The target was a glyoxalase/bleomycin resistance protein/dioxygenase.

Target sequence: MTIPAIASAQLRIARPTDRLDEVVAFYVTAVGFVELGRFTDHDGFDGVMVGHPAASYHLEFTHAHGHRAGDAPSMDNLLVFYLPDKSDWNAAIQRFESADIKPVQSFNPYWDVNGKTYEDPDGYRIVIQHAAWVA

Starting nanobody, numbered sequentially along the chain: QVQLVESGGRLVQTGGSLRLSCAASGDTDSIGLMGWFRQAPGKEREFVAAIQWRGGRPYYADSVAGRFTISRDNAKNTVALQMNSLKPEDTAIYYCAAITIVGGHDLKKYWGQGTQVTVSS

All structures and effects on binding described here were computed, and none was measured experimentally.

The first variant combined I101D and H105F in the binder's CDR3 and was predicted to diminish binding sharply. In the parent sequence, I101 lay against target G37 and R38, while H105 contacted target F39 and H42 and hydrogen-bonded through its backbone to target R12. The variant could not be placed reliably on the target, so its contacts offered no explanation. Partly burying an aspartate may have been costly, but neither change was isolated.

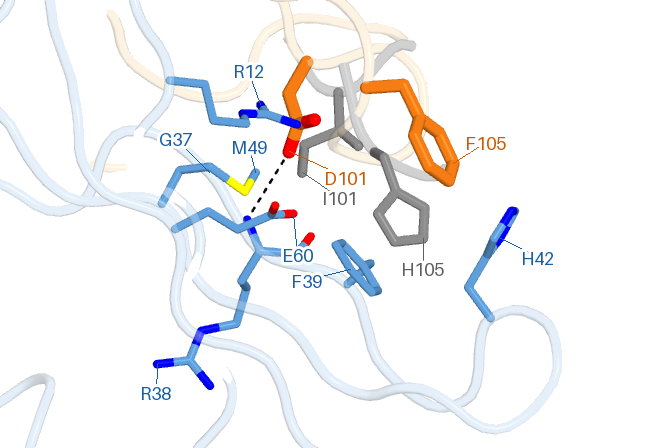
Changes I101D and H105F, with old side chains in gray, new ones in orange, and target residues including R12, G37, R38, F39 and H42 in blue. Dashes in these pictures mark polar contacts in a single prediction; only those that persist from model to model count as bonds in the text.

Pairing L33M in CDR1 with R54K in CDR2 was predicted to diminish binding. Binder L33 had rested against target L36 and P53, whereas methionine met target V34 instead. Binder R54 had sat near the like-charged target R38, and lysine made no lasting contact. The lost hydrophobic packing may have outweighed any relief of repulsion.

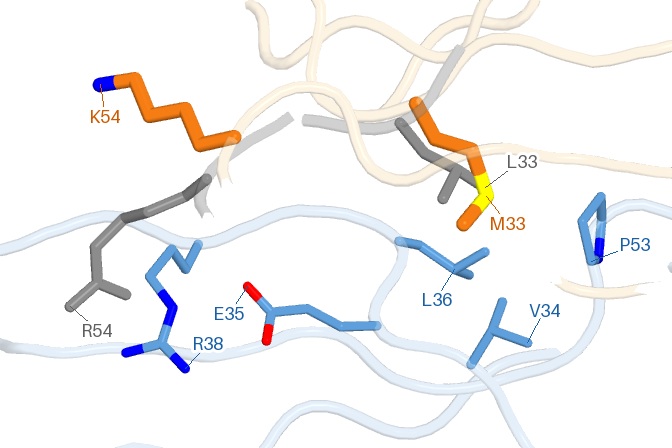
Changes L33M and R54K with target V34, L36, R38 and P53.

The single change H105R in CDR3 was predicted to boost binding. Arginine kept the backbone hydrogen bond to target R12 and the contacts with target F39 and H42. It also reached target F45 and hydrogen-bonded to both the backbone and side chain of target H42. Its length and multiple hydrogen-bond donors probably suited this aromatic, partly polar patch. This variant became the parent sequence.

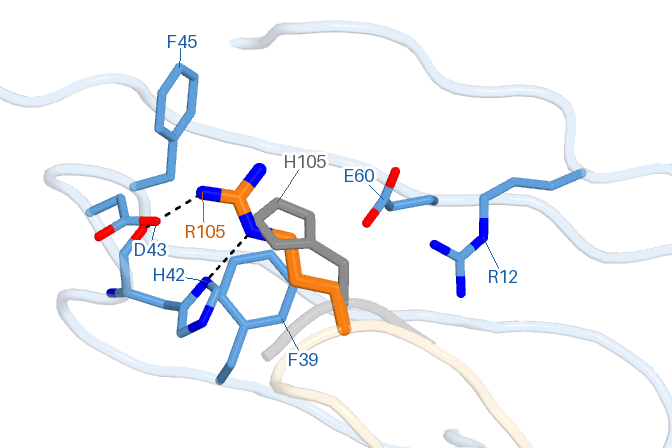
Change H105R with target R12, F39, H42 and F45.

With Y59R in CDR2 and L107M in CDR3, predicted binding was greatly diminished. Methionine retained the leucine's contacts with target L36, M49 and H58. Binder R59 still met target V34 and added hydrogen bonds to the backbone of target G32 and F33, but it came close to target R95. Binder R105 also lost its bond to the target H42 backbone. Charge repulsion and a disturbed CDR3 may both have contributed.

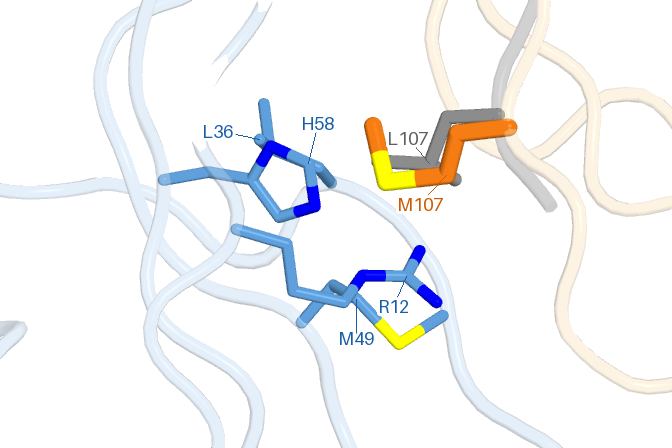
Change L107M with target R12, L36, M49 and H58.

Y59G alone was predicted to diminish binding. The binder's tyrosine had covered target V34, and glycine, lacking a side chain, held no stable contact. This suggested that packing against the valine was useful, although added backbone flexibility could also have mattered.

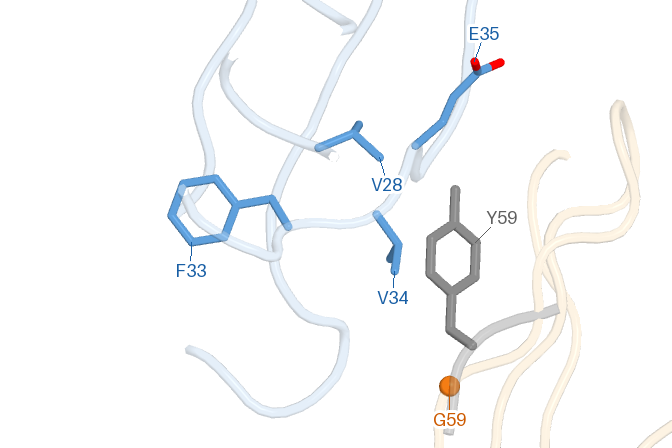
Change Y59G with target V28, F33, V34 and E35.

Introducing G103E into CDR3 left predicted binding essentially unchanged. Glycine had only grazed target H42, and glutamate found no consistent partner, as expected at the rim of an interface. Binder R54 gained packing against target R38 without evident benefit, and the change was not kept.

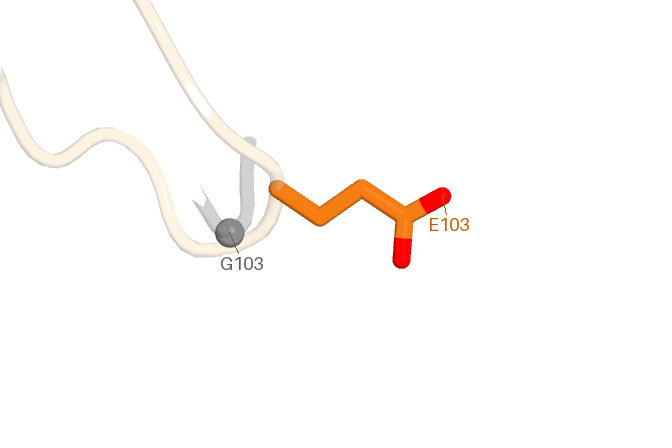
Change G103E, with no target residue near enough to be drawn.

A variant carrying Y59W and the CDR3 change K109N was predicted to diminish binding. Tryptophan extended the tyrosine's contact with target V34 to V28 and E35 and hydrogen-bonded to the target F33 backbone. However, asparagine lost the bond from binder K109 to the target P53 backbone. Binder L33, Q52 and R54 also drew away from target P53, E35 and R38, respectively. The losses apparently outweighed the local gains.

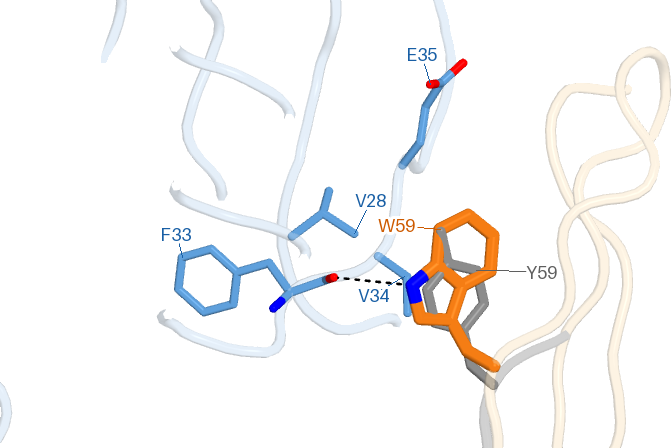
Change Y59W with target V28, F33, V34 and E35.

Together, I99M and the reversion R105H diminished predicted binding. Binder I99 had fitted against target L36 and P53, while methionine only brushed L36. Histidine kept the contacts with target R12 and F39 and bonded to target E60, but gave up those with target H42 and F45. Either CDR3 change could have contributed.

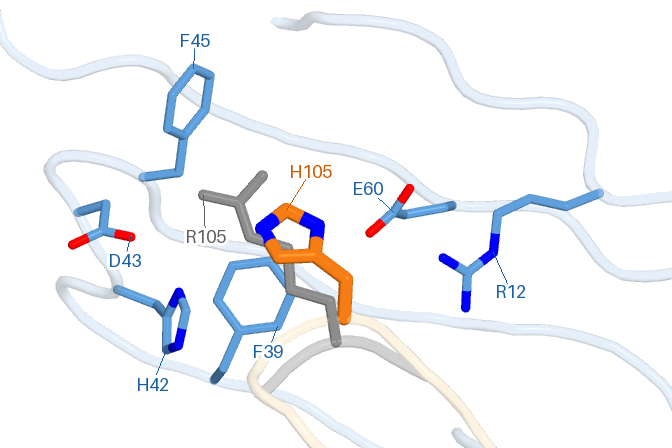
Change R105H with target R12, F39, H42, F45 and E60.

When R105H was combined with Y59W, the variant was predicted to diminish binding. Tryptophan kept the contact with target V34 and added target G32. Histidine still met target R12, F39 and H42 but lacked the arginine's hydrogen bonds to H42 and its reach to target F45. Given the earlier effect of H105R alone, the reversion could have sufficed, leaving the effect of tryptophan unresolved.

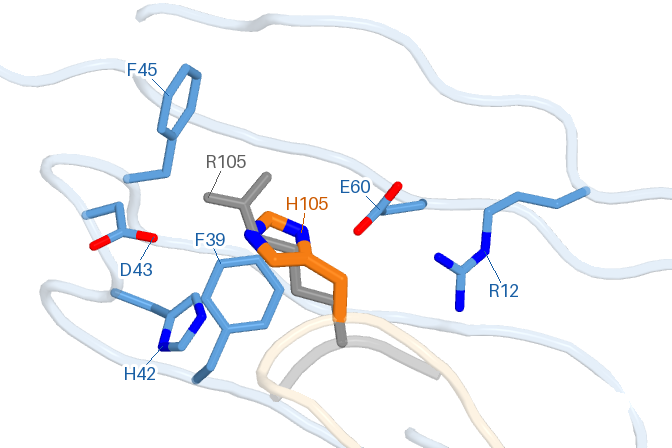
Change R105H with target R12, F39, H42 and F45.

I101L had no appreciable effect on predicted binding. The isoleucine's packing against target G37 and R38 gave way to glancing contacts with target R38, F39 and M49, while binder R54 settled against target R38. The position seemed to tolerate a differently shaped aliphatic side chain, and the parent sequence was retained.

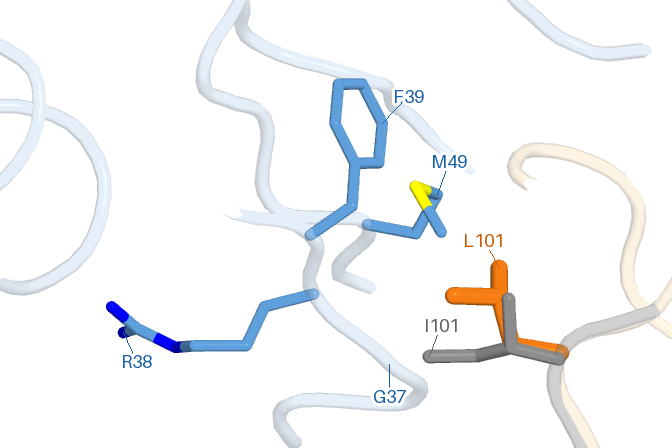
Change I101L with target G37, R38, F39 and M49.

The combination of I101V and G103Q was predicted to boost binding. Valine stayed against target G37 and exchanged target R38 for M49, a plausible partner for a small hydrophobic side chain. Glutamine, like glycine, only skimmed target H42. Binder R54 gained packing against target R38, though it had also done so in two neutral variants. Neither change was tested alone, and both were carried into the new parent sequence alongside R105.

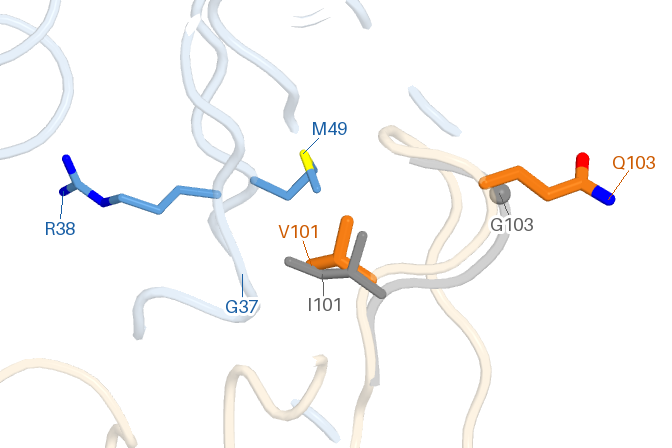
Changes I101V and G103Q with target G37, R38 and M49.

G32S and M34A, both in CDR1, left predicted binding about level with the parent sequence. Glycine had lightly touched target E35, L36 and G37, and serine hydrogen-bonded to the L36 backbone. Binder position 34 made no sustained contact with either side chain. The new bond may have been offset as binder L33 parted from target L36 and binder R54 from target R38. Neither change was kept.

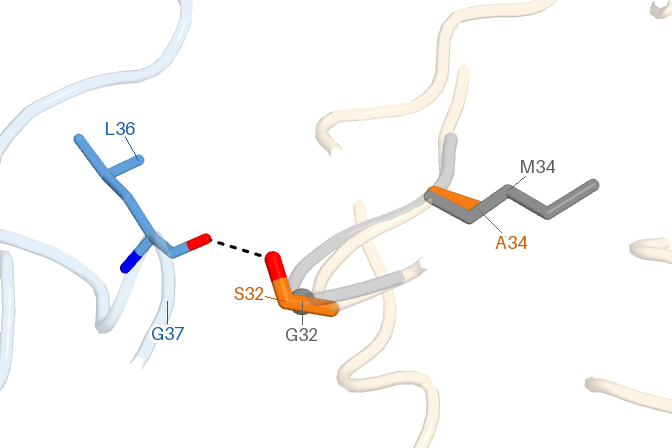
Changes G32S and M34A with target L36 and G37.

I99P was predicted to diminish binding severely. Proline replaced the isoleucine's packing against target L36 and P53 with a marginal contact at L36. Binder L33 also lost target L36, and binder V101 lost target M49. Proline restricts the backbone and lacks an amide hydrogen, so it may have distorted the base of CDR3 as well as removing hydrophobic surface.

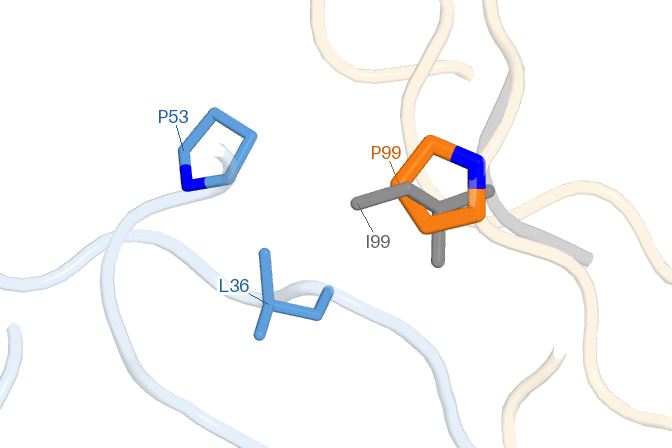
Change I99P with target L36 and P53.

In CDR2, Q52H with R54Y strongly diminished predicted binding. Binder Q52 had lain against target E35 and hydrogen-bonded to it, whereas histidine bonded only to its backbone. Tyrosine lost the arginine's contact with target R38, along with the like-charge pairing. These modest differences did not readily explain so large an effect.

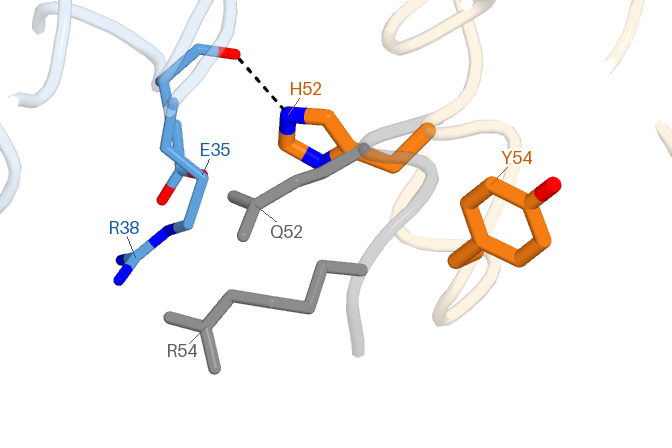
Changes Q52H and R54Y with target E35 and R38.

On its own, Q52T was predicted to leave binding much the same. Threonine made only faint contact with target V34 and E35, which implied that the glutamine's hydrogen bond to E35 was dispensable. The parent sequence kept Q52.

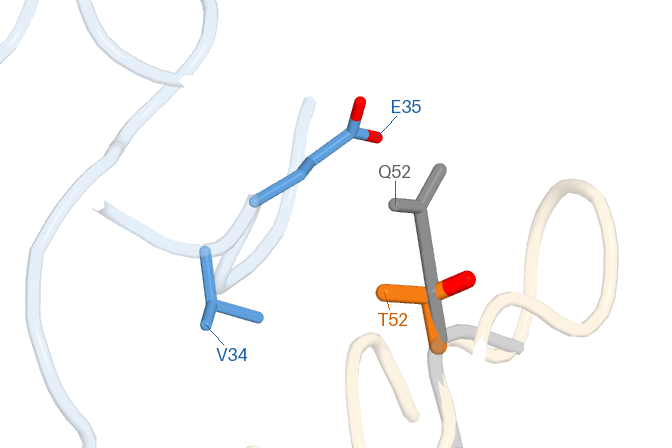
Change Q52T with target V34 and E35.

For Y59L with L107H, the prediction was greatly diminished binding. In the parent sequence, Y59 contacted target V34, and L107 sat among target L36, M49 and H58. No dependable bound arrangement emerged for the variant, so its contacts were unknown. A polar histidine may have suited the leucine's largely hydrophobic site poorly, but the loss of tyrosine could also have contributed.

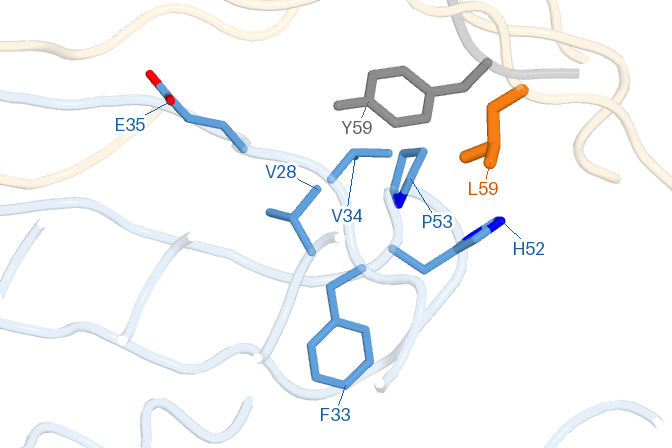
Change Y59L with target V28, F33, V34, E35, H52 and P53.

The best design overall carried H105R, I101V and G103Q. It was predicted to bind better than the starting nanobody, and its interface was modelled with moderate confidence.

Final sequence: QVQLVESGGRLVQTGGSLRLSCAASGDTDSIGLMGWFRQAPGKEREFVAAIQWRGGRPYYADSVAGRFTISRDNAKNTVALQMNSLKPEDTAIYYCAAITVVQGRDLKKYWGQGTQVTVSS

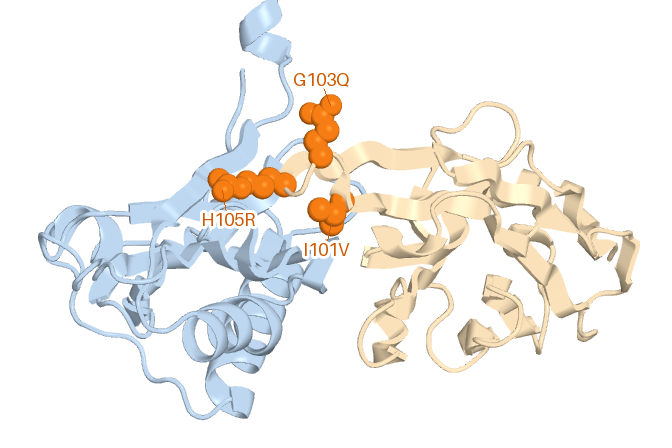
The final complex, with the target in pale blue, the binder in pale orange and the side chains that differ from the start as orange spheres.

Against this target, the predictions favored a hydrophobic core around target L36 and P53, supplied by the binder's aliphatic L33, I99 and L107. The untested framework residues F37 and F47 also contacted target P53, and binder K109 bonded to its backbone. The clearest preference was for arginine at binder position 105, where it combined hydrogen bonding and packing at target F39, H42 and F45. Tyrosine was preferred to glycine at binder position 59, over target V34. Binder position 101 accepted aliphatic side chains, with valine favored when accompanied by Q103, and positions 52 and 103 allowed some variation.

The predictions disfavored proline at binder position 99 and removal of the side chain at 59. They also suggested avoiding charged or polar residues at binder positions 101 and 107, positive charge at 59 near target R95, and changes that loosen the contacts with target P53, although much of that evidence came from paired changes.